# Side-chain swaps in a minibinder against a probable thymidylate kinase

The target was a probable thymidylate kinase from Nitrososphaerota.

Target sequence: MSKETLIVVWEGTDGSGKTSLMLAVKEILSKKGYRVETYKTPGNTQTGKFALEYGNMQGVDGFTRMLLFVANTADDSKLIRTQIDNFRPHFEFIDRYYLCSIVYGIAILKTRHGKITNFEDVEKLLKLFENLGQDIFVRPDIYIIVDVEEEVRLRRALSKSSRSHLADLSYELNSRLQEEVRELYKLLMERGSIKAIWVNNAENKLKENAILLADKLIELRESMA

Starting binder sequence: MNWEDYDPEERDYLESIEKNKRLVAGAPKAEGFSEEEQREVLRLNSEFLNREFEIFLEYKKRR

Modelled complex:
């Protein structure tokens, strides 16, 4: 085989059920005998800890925040490579990566700062970072973009909340931000800027979606061989 | 301030945050929350969205 591991990056709106769907797909693939590893960004890195602590502080602007999270994904890439090298998985599932940092970053600049910015800035940054970082980033083979209707998304965000997370819901419950995120992912996919599968993770469709995705990922990996 | 004081872009923003507040207010109570905790989530969400609008207005003046 010329390539053993399919690199699958999971992206989408906050509260879409992305992580639950990803883990369900992993379980199905594992029961079929495939080795599946997962990595969630920000990882256990100095940059990840700093981005989470500092980037969420009051007074930090959206542009600085975006750059911190992109820097962390570059830093995470070494750990992702080590995971692939050590475990030699058939599938490497990355739960948010540098595309998420760019999409959310631009969406925040537009919706919070009123900056005149759009999909073209996302595309330019993505191309620039992938070109300059080609020896750093692990290049995705495919994206899974997970979304749901906004009413469902808000209900899910509220239902998983705990008392310790009341203040942390702010960005998840911000429909203006999440709609911009949704539109940017749609445009990236429609314009062919990324290779992606779009999943509407509607109510009671998790298992059905997971089965369909597992089959598609197996087929895609086999076409690489 | 009333509706007539805002331009079309600002009005669009206001409409979106009011729709957002209604959607959150209409959502079922979060599992494990008391009625008081749910009311606090609604209050915090409203305060956050109002703050985001003020930030938007401030940055828009810099254009």
């Amino acid at each position: 085989m010329s390539k053993e591991t399919l690199i699958v990056v999971w992206e989408g709106t906050d509260g879409s059920g992305k992580t639950s769907l990803m883990l369900a797909v992993k379980e199905i693939l594992s029961k079929k005998g495939y080795r599946v590893e997962t990595y969630k960004t920000p990882g256990n890195t100095q940059t990840g800890k700093f981005a989470l602590e500092y980037g969420n502080m009051q007074g930090v602007d959206g542009f600085t925040r975006m750059l911190l999270f992109v820097a962390n994904t570059a830093d995470d890439s070494k750990l992702i490579r080590t995971q692939i090298d050590n475990f030699r998985p058939h599938f490497e599932f990355i739960d948010r990566y540098y595309l998420c940092s760019i999409v959310y970053g631009i969406a925040i600049l537009k919706t919070r700062h009123g900056k005149i910015t759009n999909f073209e800035d996302v595309e330019k940054l993505l191309k620039l970072f992938e070109n300059l970082g080609q020896d750093i980033f692990v290049r995705p083979d495919i994206y899974i973009i997970v979304d749901v209707e906004e009413e469902v998304r808000l209900r899910r965000a509220l239902s998983k909340s705990s008392r310790s997370h009341l203040a942390d819901l702010s960005y998840e419950l911000n429909s203006r931000l999440q709609e911009e995120v949704r539109e940017l992912y749609k445009l990236l996919m429609e314009r062919g800027s990324i290779k992606a599968i779009w999943v509407n993770n509607a109510e009671n469709k998790l298992k059905e979606n997971a089965i369909l995705l597992a089959d598609k990922l197996i087929e895609l990996r086999e076409s690489m061989a | 301030m009333n509706w007539e004081d805002y331009d079309p872009e600002e009005r669009d923003y206001l409409e979106s945050i009011e729709k957002n507040k209604r959607l959150v207010a209409g959502a079922p109570k979060a599992e494990g929350f008391s009625e008081e905790e749910q009311r606090e989530v609604l209050r915090l969400n409203s305060e956050f969205l109002n703050r985001e609008f003020e930030i938007f207005l401030e940055y828009k003046k810099r254009r």

All structures and outcomes below were computed, so they are plausible predictions that no measurement has confirmed.

## Hydrogen bonds to the target's backbone

The first variant carried p.Asn20Leu in helix 1 of the binder. Asn20 lay against target Ser175 and hydrogen-bonded to its side chain and to the backbone of target Leu173 and Ser175. In silico, the variant greatly underperformed the starting design, which remained the incumbent, or best design so far. No reliable bound arrangement emerged, probably because leucine, although similar in size, cannot make the hydrogen bonds of an amide side chain.

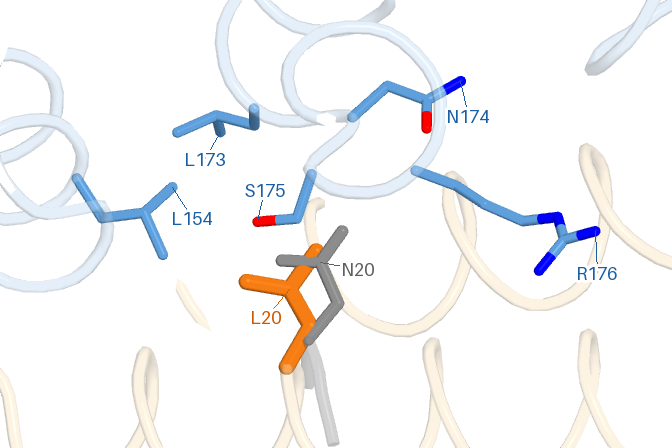
The p.Asn20Leu swap, with the old side chain in gray, the new one in orange, and target Leu154 and Leu173 to Arg176 in blue. Dashes in these pictures mark polar contacts in a single prediction; the text follows the consensus of the predictions, so the two can differ.

At the binder's C-terminus, p.Arg63Ser replaced an arginine that rested on target Gly114 and hydrogen-bonded to its backbone. This variant underperformed the incumbent in silico. Its placement on the target was uncertain, but serine may have been too short to reach that loop.

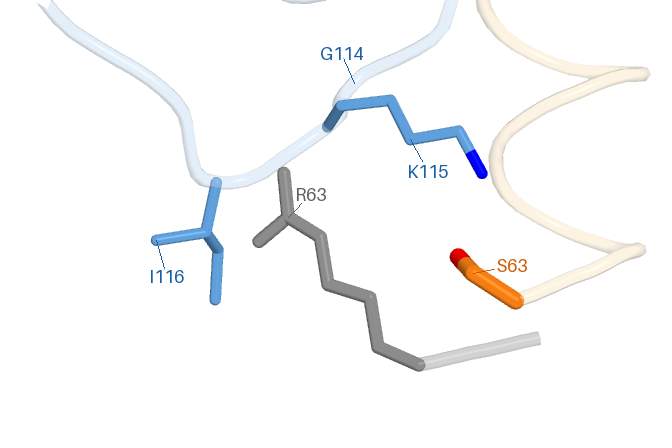
The p.Arg63Ser swap beside target Gly114, Lys115 and Ile116.

In helix 1, p.Tyr13Asp removed a tyrosine that lay against target Arg176 and hydrogen-bonded to the backbone of target Thr111. The variant underperformed by a wide margin in silico and could not be placed with confidence. Aspartate complements arginine in charge, but it presumably lacked the length and nonpolar surface needed here.

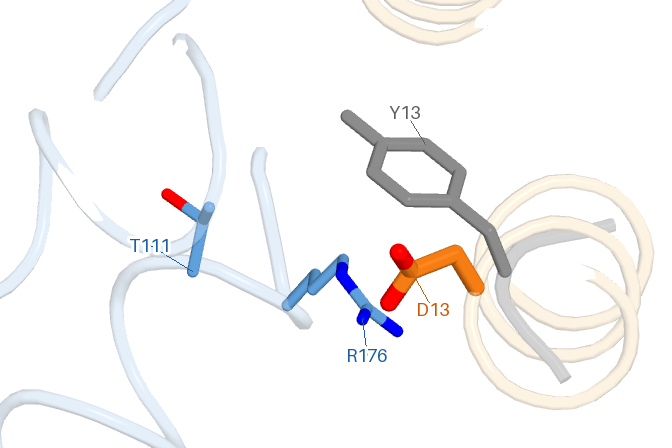
The p.Tyr13Asp variant laid onto the earlier design's pose, with target Thr111 and Arg176.

The swap p.Tyr13Met put a flexible, nonpolar side chain in place of the same tyrosine. In silico, it roughly matched the incumbent, which was retained. Met13 still packed against target Arg176, but the bond to target Thr111 disappeared, as did hydrogen bonds from binder Ser16 to target Arg176 and between the backbones of binder Phe56 and target Arg112. The contrast with aspartate suggested that packing mattered more here than the tyrosine hydroxyl.

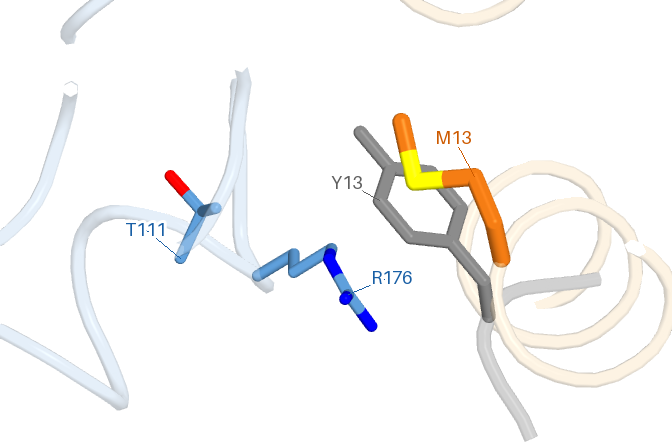
The p.Tyr13Met swap near target Thr111 and Arg176.

## The Leu166 patch and the charge on Arg176

In helix 2, p.Leu44Tyr enlarged a binder residue that sat against target Leu166. The result underperformed severely in silico, with no dependable binding mode. A contact between leucines may have left too little room for a rigid ring with a polar tip.

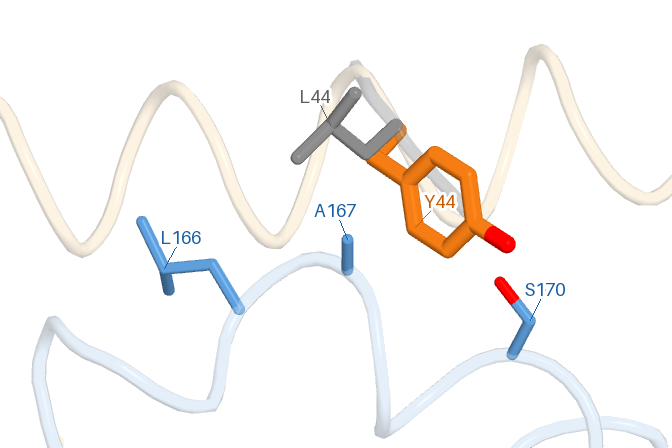
The p.Leu44Tyr variant superimposed on the earlier design's pose, with target Leu166, Ala167 and Ser170.

Next came p.Ser16Asp, at a helix 1 serine that hydrogen-bonded to target Arg176. This variant far outperformed the incumbent in silico and took its place. Asp16 formed a salt bridge with that arginine, as binder Asp12 had from the start, and the added charge pairing was the likely source of the gain. Elsewhere, binder Phe48 and Arg51 picked up contacts with target Gln58, while binder Phe56 and Arg63 lost contacts around target Arg112 and Gly114.

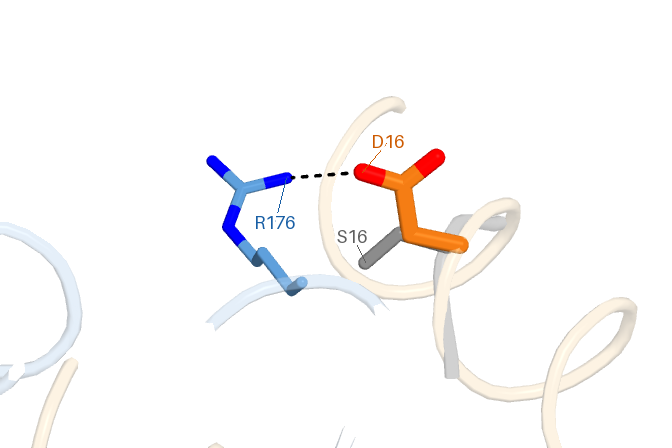
The p.Ser16Asp swap with target Arg176.

## The helix bearing target Leu158

With Asp16 carried forward, p.Ala30Tyr changed a helix 1 alanine that only grazed target Leu158. It heavily underperformed the new incumbent in silico. No trustworthy pose was available to explain this, although a large ring may have been hard to fit so near the target's helix.

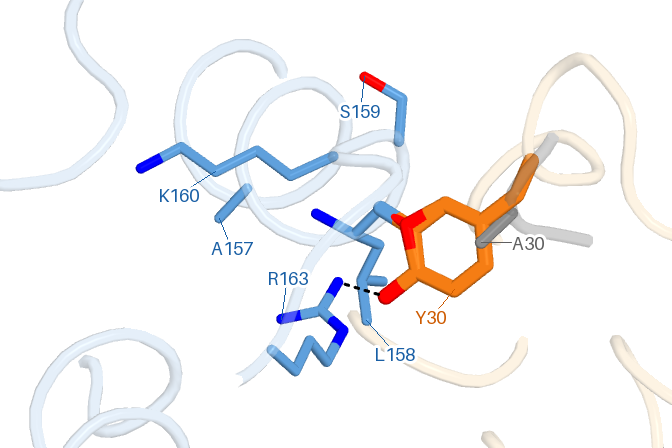
The p.Ala30Tyr swap near target Ala157 to Lys160 and Arg163.

One turn earlier, p.Ala27Thr altered another alanine in marginal contact with target Leu158. In silico, this variant also underperformed by a large margin, and its position on the target was unresolved. Threonine branches close to the backbone, so it could have crowded the interface or destabilized the binder's helix.

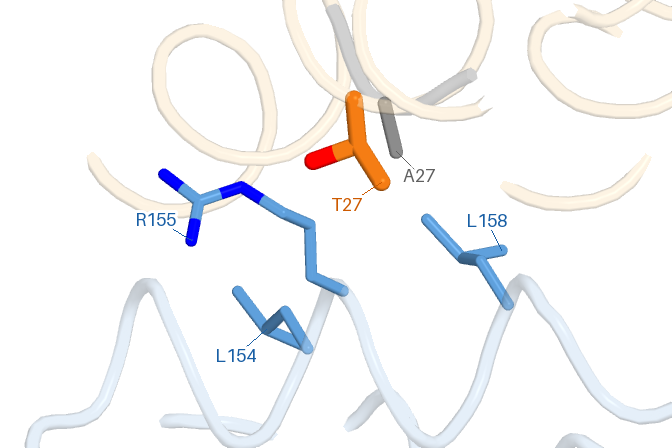
The p.Ala27Thr swap with target Leu154, Arg155 and Leu158.

## Around target Thr111, Arg112 and Gln58

The swap p.Tyr13Met was then made alongside Asp16, in a design where Tyr13 still touched target Arg176 and the backbone of target Thr111. This time it underperformed the incumbent in silico. Methionine kept the arginine packing but not the hydrogen bond. Binder Phe48 and Glu52 lost their hydrogen bonds to target Gln58, while binder Phe56 and Arg63 regained contacts with target Gly114. The cost of this swap apparently depended on its background, perhaps because the incumbent now had the Gln58 bonds to lose.

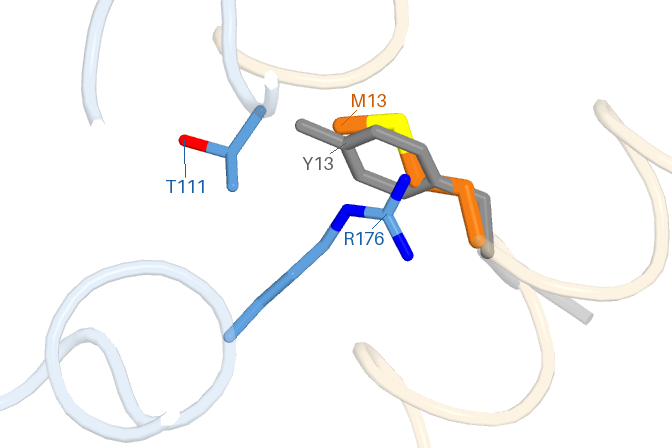
The p.Tyr13Met swap shown with target Thr111 and Arg176.

In helix 2, p.Glu52Asp shortened a glutamate that formed a salt bridge with target Arg112 and a hydrogen bond with target Gln58. The variant strongly underperformed in silico. Asp52 kept the salt bridge but bonded to target Asn174 instead of Gln58, and binder Phe48 lost its hold on target Gln58 and Tyr171. Renewed contacts from binder Phe56 and Arg63 did not compensate. Since the charge was unchanged, glutamate's extra reach probably made the difference.

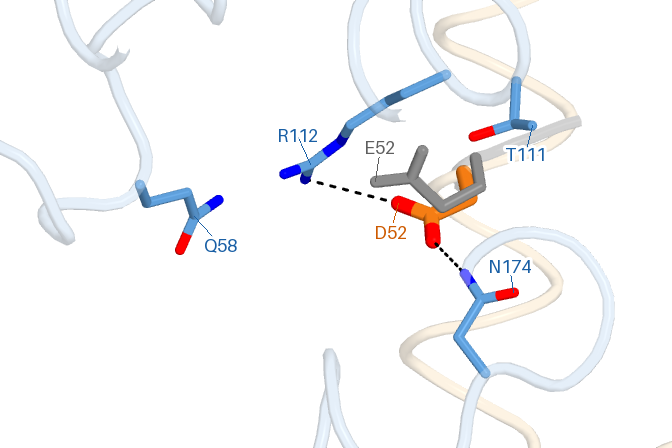
The p.Glu52Asp swap among target Gln58, Thr111, Arg112 and Asn174.

## The Leu158 surface and the binder's N-terminus

With p.Ala27Trp, the alanine that brushed target Leu158 became a tryptophan. In silico, the variant underperformed drastically and yielded no convincing complex. Taken with the threonine result, this suggested that position 27 suited a small side chain that readily forms a helix.

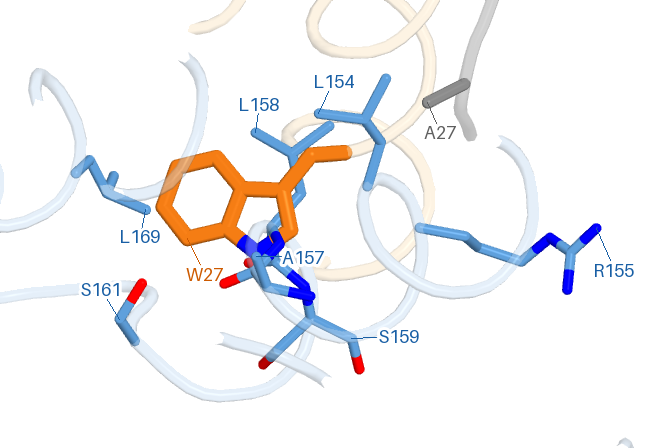
The p.Ala27Trp variant laid onto the earlier design's pose, with target residues including Leu154, Arg155, Leu158 and Leu169.

The swap p.Asn2Lys fell in the binder's N-terminal loop, where asparagine had no persistent contact with the target. Variant and incumbent were about level in silico, and the swap was not kept. Lysine found no steady partner either, as expected for a position outside the interface.

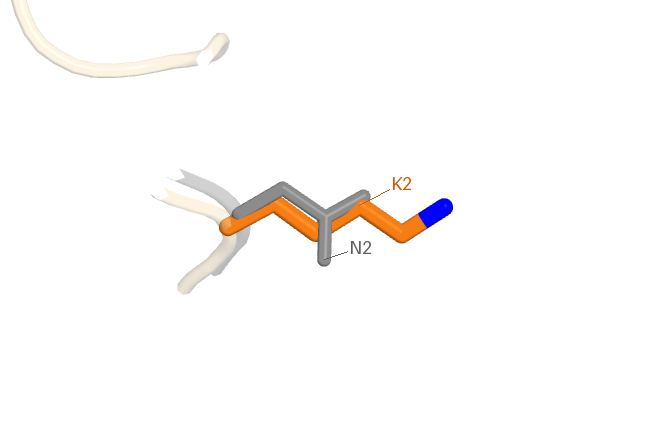
The p.Asn2Lys swap, with no target residue near enough to be drawn.

## Target Leu173 and the Leu154 to Leu158 stretch

In helix 2, p.Asn45His replaced an asparagine that leaned on target Leu173. The variant outperformed the incumbent in silico and succeeded it. His45 preserved the packing and added a hydrogen bond to the backbone of that leucine, a dual role for the ring that plausibly explained the gain. Binder Leu44 also met target Ala167, and binder Pro28 moved from target Arg155 to Leu158, although binder Tyr13 lost its bond to target Thr111.

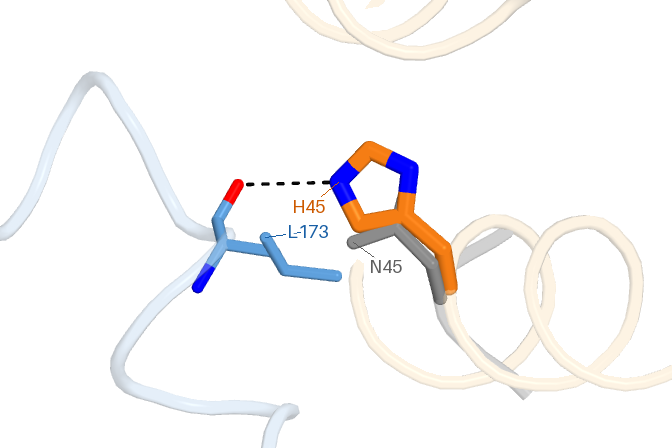
The p.Asn45His swap beside target Leu173.

In the design carrying Asp16 and His45, p.Ala30Tyr was tried again, at an alanine that now had no consistent target contact. Once more it greatly underperformed in silico. Tyr30 reached target Leu158, but the binder shifted: its Pro28 and Phe33 came off that leucine, and its Glu31 lost a backbone hydrogen bond to target Arg163. The ring seemed to win its contact by displacing its neighbors.

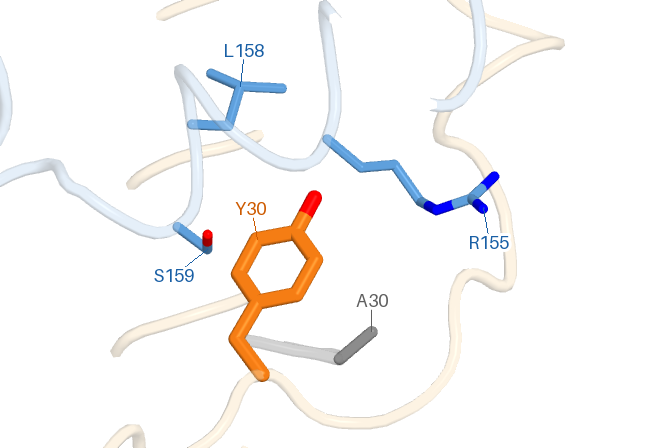
The p.Ala30Tyr swap with target Arg155, Leu158 and Ser159.

The swap p.Pro28Ala exchanged a helix 1 proline that rested against target Leu158. It outperformed the incumbent in silico and was kept. Ala28 itself scarcely reached that leucine, but binder Asn20, Leu23 and Ala27 gained packing against target Asn174, Glu151 and Leu154, respectively, while binder Glu31, Glu40 and Leu49 lost contacts. Proline interrupts helical hydrogen bonding, so alanine may have let helix 1 settle more evenly against the target.

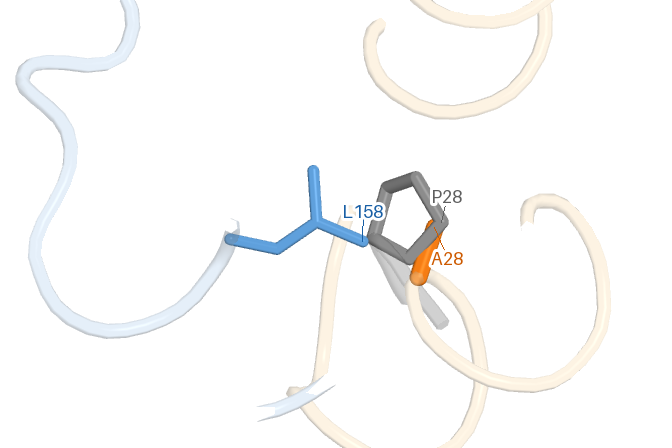
The p.Pro28Ala swap near target Leu158.

## The interface as a whole

The best design overall carried p.Ser16Asp/p.Pro28Ala/p.Asn45His. It far outperformed the starting design in silico, and its interface was predicted with confidence.

Final binder sequence: MNWEDYDPEERDYLEDIEKNKRLVAGAAKAEGFSEEEQREVLRLHSEFLNREFEIFLEYKKRR

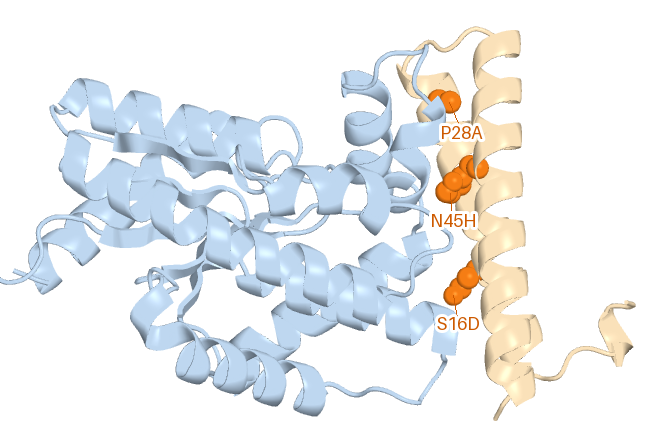
The final complex, with the target in pale blue, the binder in pale orange, and the side chains that differ from the start as orange spheres.

On binder helix 1, the predictions favored acidic residues at positions 12 and 16 to pair with target Arg176, and a large side chain at 13, preferably tyrosine, to pack against it. Position 20 suited an amide that could hydrogen-bond to target Leu173 and Ser175. Alanine was preferred at 27, 28 and 30, near the target's Leu154 to Leu158 stretch.

On helix 2, they favored leucine at 44 against target Leu166, histidine at 45 for the backbone of target Leu173, and glutamate at 52 to span target Gln58 and Arg112. In the tail, arginine was preferred to serine at 63. Binder Phe33 and Phe48 supplied broad aromatic packing in the model, although, like Asp12, they were never varied.

The predictions disfavored replacing the amide at 20 with leucine, placing a short acid at 13 or 52, retaining proline at 28, and adding bulk at 27, 30 or 44.